User: What surface of the target does this binder cover? The target is the damage-inducible protein DinB from Paenibacillaceae, and the design is a 74-residue minibinder.

Target: MNKKLLEQFGNFNDFVKSIDDVIWQKQISPGKWTVKEVVAHLWNWDTYTLNTMLPHIKDQVKLPEFVDHDTHNLKAIEKSREFTDRESMVKTFIETRTHLVNQFHKVDQSEIRFFIGNDKRPYTYERYLKIFVHHDEHHKKQIENLLG

Starting binder: MTPEERIEALEELVEAMSDEEQDAYFERHQARYRRLRRRVRANPELKQRLQRILRPYPELLDDAEPDDEEDDEQ

The predicted pose of the binder on its target:
Amino acid sequence: MNKKLLEQFGNFNDFVKSIDDVIWQKQISPGKWTVKEVVAHLWNWDTYTLNTMLPHIKDQVKLPEFVDHDTHNLKAIEKSREFTDRESMVKTFIETRTHLVNQFHKVDQSEIRFFIGNDKRPYTYERYLKIFVHHDEHHKKQIENLLG
Amino acid sequence: MTPEERIEALEELVEAMSDEEQDAYFERHQARYRRLRRRVRANPELKQRLQRILRPYPELLDDAEPDDEEDDEQ
């Protein structure tokens, strides 16, 4: 188990805490998501992982087919509108991410293999978690480009 | 080449790659596959097949980026 990767995944909360009101409603580039919408997008994937995928992971299990990416992303944008202020949304993100990190600690983090839907290539916990860490870094760079 | 033929070729190509080779390949060819994703979005079958290939690279499936027009013929 790569403890550094899980630590990095959890430490993303520090970045989200650092986001202030100045950029919260700014678009990451013209015509694209706002910072608020990006945070909701990451939160919505964390929620999906926590509730729909992670509870079913065990050795050699075939998980359900992954949700349609476009539909899931549009749902995140809709959900972002339910938050009235940055502090409540950031708190919700942090609580969800912290819970997800704790669940990764609790599941067997040995070198099990599992499948997602009809994907032909198996995943390990490390390969699966790496997806989310890299995704976080991608969006972090987008948000950081607004700081200056 | 049709979008279906491109996806079939991609399925064969990635099957021959290690995880590290795939990571490097998609890092190098991001613009190509963001463009292919947009071309197949209205076709549920092709969309799903491409999403399966790109599942480890969700940044290629997000609409948060402008198109990259980089040359990826290397």

Reply: It covers a histidine-rich helical patch, including target H41, H69, H135 and H139, and the loops around it, which carry W33, D68 and R121. Every structure and outcome here comes from computation, with no experiment behind it. Each round is compared with the parent sequence, the best design up to that point.

User: Binder Q51, in helix 3, hydrogen-bonds to target D68 and the backbone of H69. Is Q51→L better, worse or equivalent?

Reply: Worse, by prediction. Leucine only grazes target E65 and H69. Its hydrocarbon side chain cannot make the amide's hydrogen bonds, which probably explains the loss.

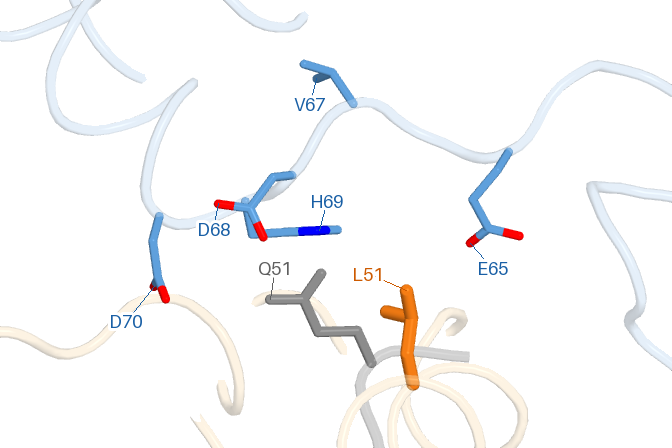
Q51→L near target D68 and H69, with the old side chain gray, the new one orange and target residues blue. Here and below, any dashes link polar atoms that lie close in one sampled model; a bond that most other predictions lack is treated as absent in the text.

User: Binder L61, in helix 4, rests against target H69. Does L61→K gain or lose affinity?

Reply: It loses a great deal of predicted affinity. No reliable bound arrangement emerges, so its contacts are unknown. A positive charge may be poorly tolerated at this packing position.

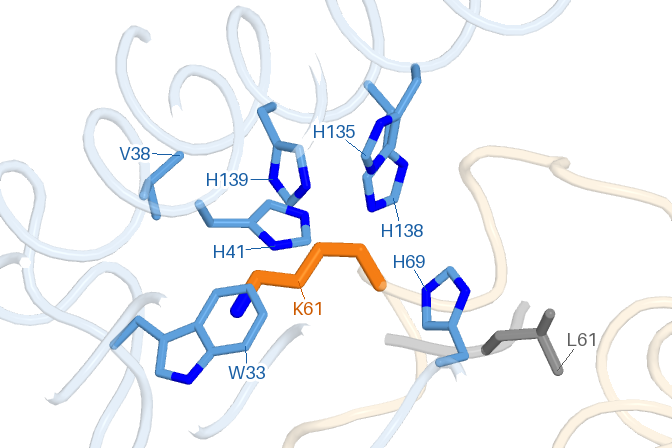
L61→K laid onto the parent's pose, near target H41, H69 and H135.

User: What would you expect from L61→Y, at that same contact with H69?

Reply: Expect much weaker binding. Tyrosine still meets H69, but binder Q51 loses its bond to target D68, and binder P56 leaves target I131. The larger ring may shift the binder.

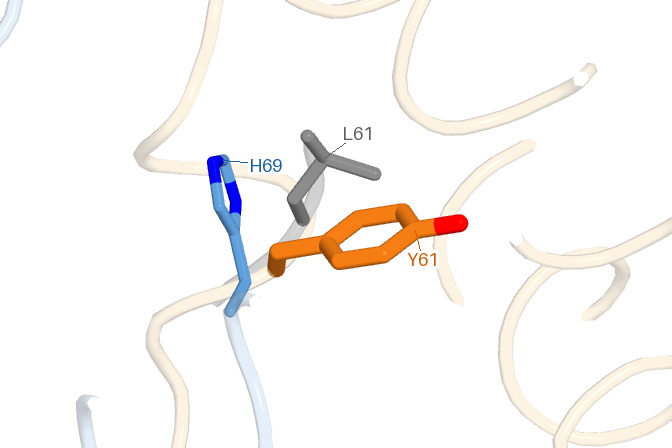
L61→Y beside target H69.

User: Binder D23, in helix 2, forms a salt bridge with target R127. Binder D62, in helix 4, touches target W33 and hydrogen-bonds to H41, H69, N73, H135 and H139. True or false: D23→N with D62→N weakens binding.

Reply: True, it is predicted to be weaker. N23 has no lasting contact. N62 bonds to N73 and, through backbone, to H139, but merely rests against H41 and H135. Both replacements remove a negative charge, and either could be responsible.

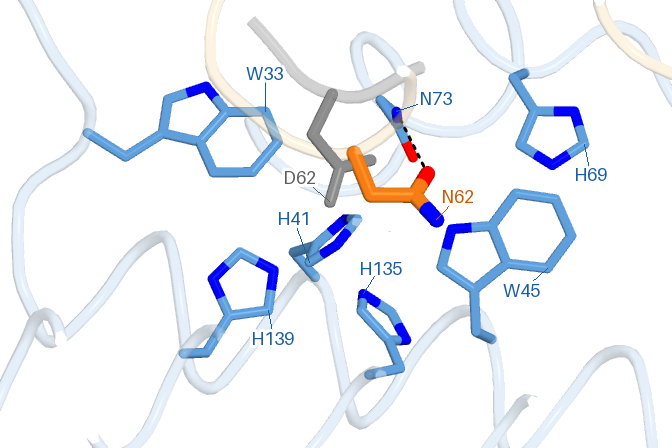
D62→N among target H41, H69, N73, H135 and H139.

User: Binder R55, in a loop, pairs with target E65 and D119 and lies against F66 and I116. Suppose R55→L joins Q51→L, which replaces the partner of D68 and H69. What happens?

Reply: Predicted binding drops sharply. L51 touches H69 and L55 touches F66 and I131, but the salt bridges disappear, as do the binder's links to target R121. This is worse than Q51→L alone, suggesting that the arginine matters too.

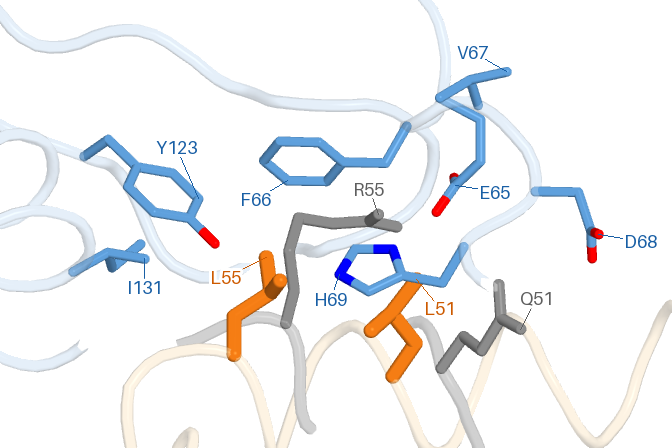
R55→L and Q51→L near target E65, F66, D68, H69 and I131.

User: Binder A64, in a loop, sits against target W33. Does A64→I weaken or strengthen binding?

Reply: Neither; predicted binding is about steady. Isoleucine keeps W33 and reaches H139, so there seems to be room but little reward for filling it. The parent sequence stays.

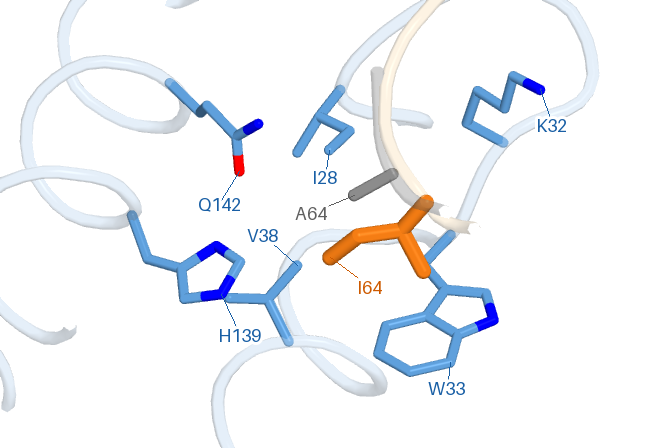
A64→I near target W33 and H139.

User: In the binder's loops, Y57 hydrogen-bonds to target R127, and E65 to target H138 and Q142. How does Y57→N with E65→Q compare?

Reply: It is predicted to be far worse. N57 has no stable partner. Q65 keeps Q142 and makes a backbone bond with K32, but loses H138. Binder D62 also loses H69 and N73. Shorter reach at 57, lost charge at 65, or both may be to blame.

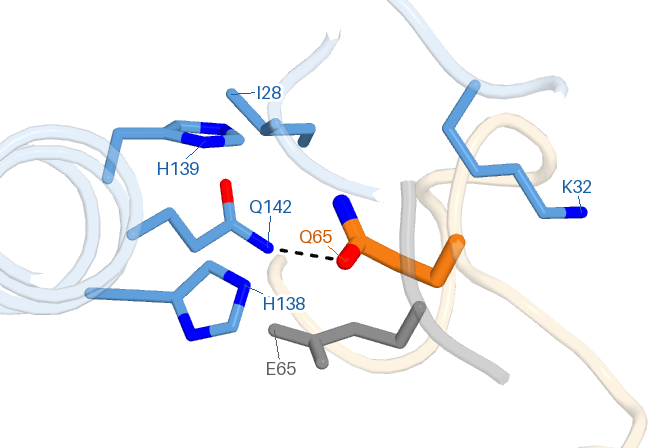
E65→Q near target K32, H138 and Q142.

User: Does D62→T alone, at the contact with the target's histidines and N73, gain or lose affinity?

Reply: It loses heavily in the prediction. Threonine touches W33 and H41 but makes none of aspartate's hydrogen bonds. A short, neutral side chain apparently cannot replace a carboxylate that accepts bonds from several directions.

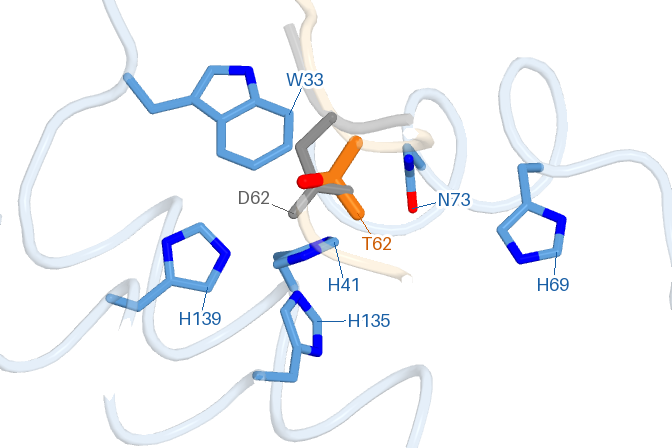
D62→T among target W33, H41, H69, H135 and H139.

User: What would you expect from L61→A, where leucine leans on target H69?

Reply: Expect weaker binding. Alanine still touches H69, but binder D62 loses its bonds to H69 and N73, and binder Q51 trades target D68 for the V67 backbone. Leucine may help hold these polar groups in position.

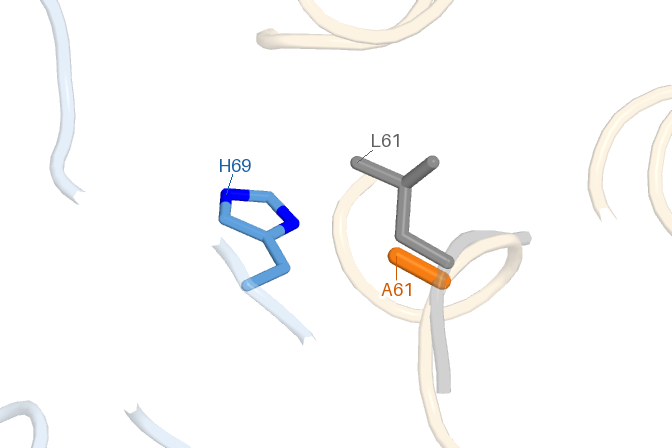
L61→A beside target H69.

User: True or false: L61→I, at the same H69 contact, makes a weaker binder.

Reply: True, according to the prediction. Isoleucine meets H69, yet the bond from binder Q51 to target D68 goes, as does binder P56's contact with target I131. Since the two side chains are isomers, leucine's particular shape seems to count.

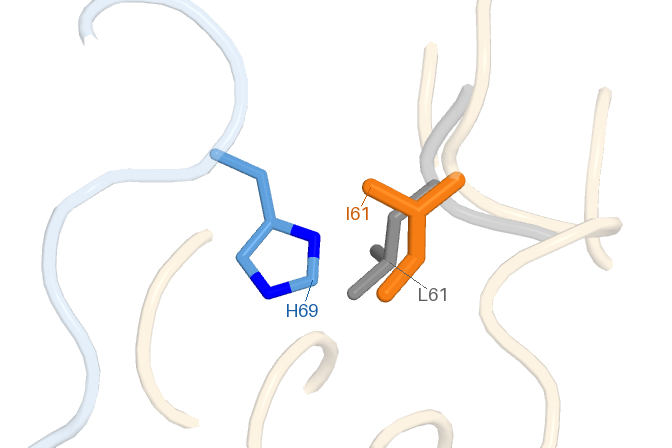
L61→I beside target H69.

User: In helix 2, binder D19 pairs with target R121 and touches R127, while binder D23 pairs with R127. What happens with D19→E and D23→E?

Reply: Predicted binding decreases. E19 only brushes R121, R127 and K130, and E23 finds no regular partner. Charge is conserved, so the extra length probably misplaces one or both carboxylates.

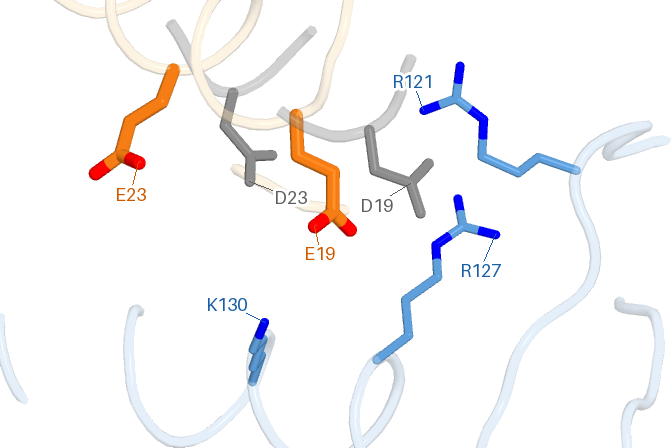
D19→E and D23→E near target R121, R127 and K130.

User: Binder R37, in helix 2, forms a salt bridge with target D70, and the binder's loop residue P56 touches target I131. Does R37→Y with P56→N weaken or strengthen binding?

Reply: It strengthens predicted binding, and this becomes the parent sequence. Y37 lies against D70 and hydrogen-bonds to it. N56 keeps I131 and adds packing and a hydrogen bond with Y123. Both combine polar and surface contact, which may help, but neither can be credited separately.

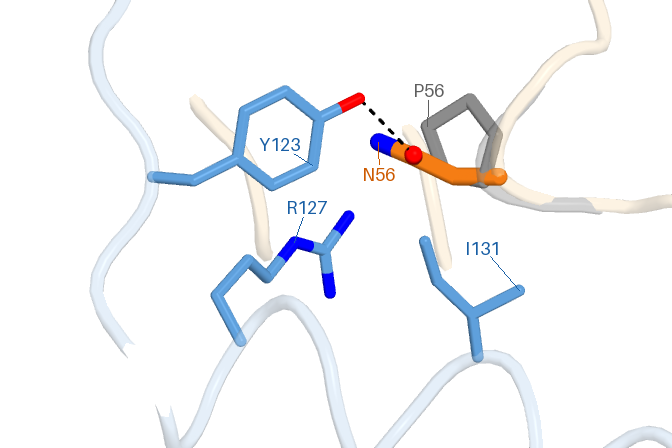
P56→N near target Y123, R127 and I131.

User: In this parent, binder Q51 bonds to target D68 and touches H69. Is Q51→H better, worse or equivalent?

Reply: Far worse, as modelled. Histidine stays against H69 but loses D68, and binder E65 loses its bonds to target K32 and H138. Like leucine, the ring seems unable to reproduce glutamine's hydrogen bonding.

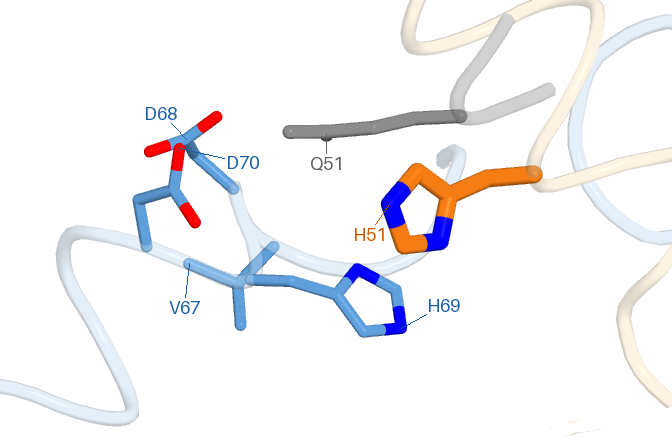
Q51→H near target D68 and H69.

User: Binder D19 now pairs with target R121 and R127, and binder D62 still engages the histidines. Does D19→Q with D62→M gain or lose affinity?

Reply: Predicted affinity falls steeply, with no dependable pose to inspect. Methionine cannot supply aspartate's bonding network, a plausible cause given D62→T, though losing the charge at 19 may contribute.

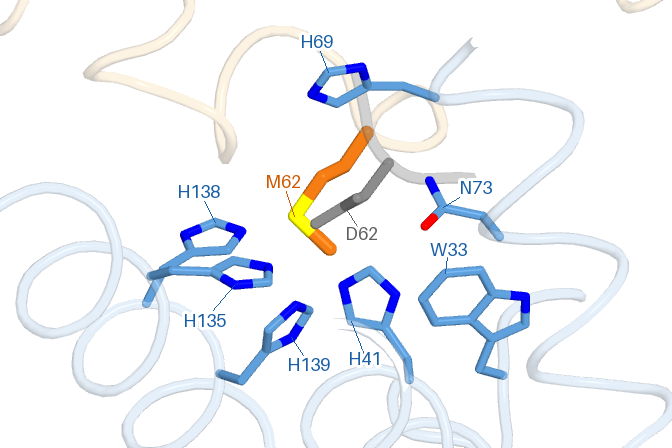
D62→M among target W33, H41, H69, H135 and H139.

User: What would you expect from D62→T with A64→G? Both binder residues touch target W33, and D62 also bonds to the histidines and N73.

Reply: Expect much weaker binding. T62 retains only W33, and G64 skims I28, K32 and W33. D62→T was already very costly alone, so glycine's share is unclear.

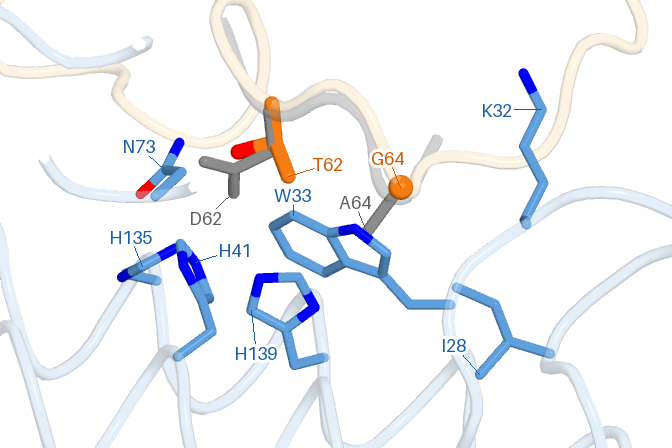
D62→T and A64→G near target K32, W33, H41 and H139.

User: Binder E65 bonds to target H138 and Q142, rests on H138, and has a backbone bond with K32. True or false: E65→D weakens binding.

Reply: False, it is predicted to bind more strongly and becomes the parent sequence. Aspartate keeps those hydrogen bonds, while binder D63 gains a salt bridge with target K32 and binder A64 a backbone bond with target Q142. The shorter acid may draw the loop closer.

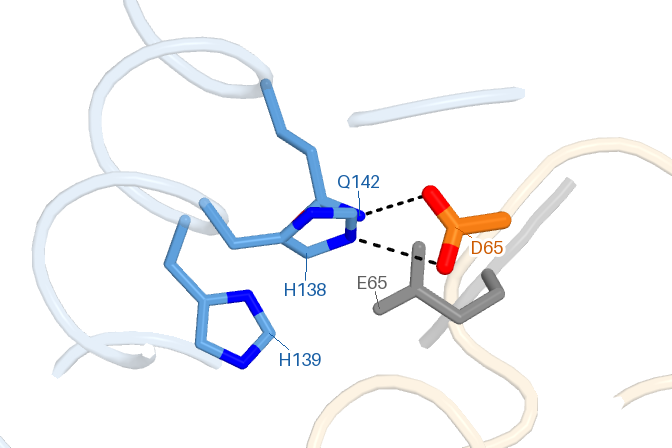
E65→D near target H138, H139 and Q142.

User: Binder Y57 bonds to target R127, and binder D65 to target K32, H138 and Q142. What happens with Y57→D and D65→Y?

Reply: Predicted binding decreases greatly, and the complex has no trustworthy arrangement. Aspartate may fall short of R127, or tyrosine may be too bulky for the place the acid held; the pair cannot tell us which.

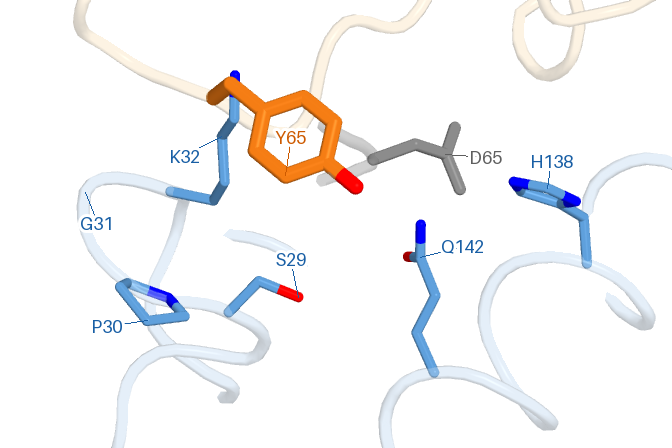
D65→Y laid onto the parent's pose, near target K32, H138 and Q142.

User: Binder L61 touches target H69, while binder A64 touches target W33 and has a backbone bond with Q142. Does L61→A with A64→S weaken or strengthen binding?

Reply: It weakens predicted binding greatly. A61 has no persistent contact, and S64 just grazes K32. Binder D62 loses H69 and N73, as with L61→A alone, so missing support from leucine is probably part of the cause.

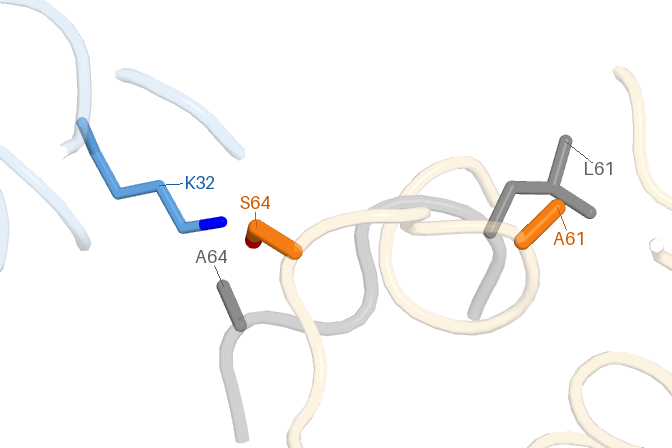
L61→A and A64→S near target K32, with the old binder laid onto the new pose.

User: Binder N56 bonds to target Y123 and touches I131. Binder E59, in helix 4, bonds to target H134 and touches H138. Is N56→P with E59→W better, worse or equivalent?

Reply: About equivalent in the prediction, so the parent sequence stays. Proline keeps only I131, while tryptophan lies against H134, H135 and H138. The added packing might offset the lost hydrogen bonds, or both replacements might matter little.

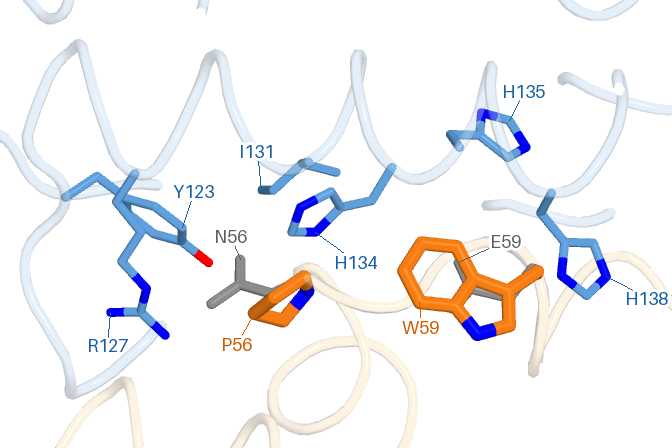
N56→P and E59→W near target Y123, I131, H134, H135 and H138.

User: Which design is best overall?

Reply: The one carrying R37→Y, P56→N and E65→D. It is predicted to bind far better than the start, with a confidently modelled interface.

Final binder: MTPEERIEALEELVEAMSDEEQDAYFERHQARYRRLYRRVRANPELKQRLQRILRNYPELLDDADPDDEEDDEQ

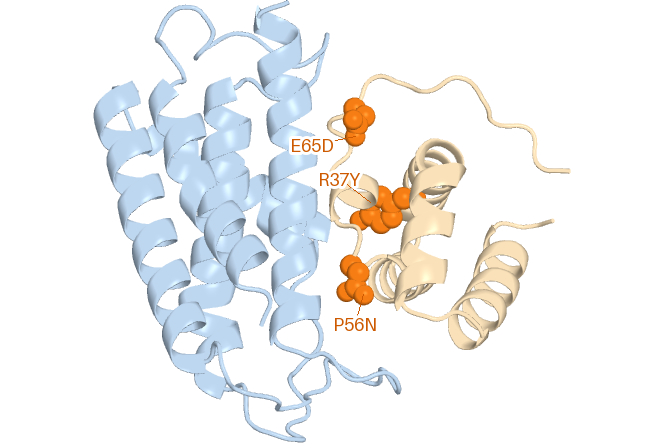
The final complex, with the target pale blue, the binder pale orange and side chains that differ from the start as orange spheres.

User: What does this target want from a binder?

Reply: The predictions favor aspartate at binder position 62, bonding to the target's histidine cluster and N73, with leucine at 61 against H69. They favor glutamine at 51 for target D68, arginine at 55 for target E65 and D119, and aspartate over glutamate at 65 for target H138 and Q142.

Evidence from paired replacements is less certain. It supports short acids at binder 19 and 23 facing target R121 and R127, tyrosine at 57 reaching R127, and tyrosine at 37 together with asparagine at 56. Binder 64 accepts alanine or isoleucine against target W33.

The predictions argue against removing the carboxylate at 62, changing leucine's size, shape or charge at 61, and trading the polar side chains at 51 and 55 for hydrophobic ones.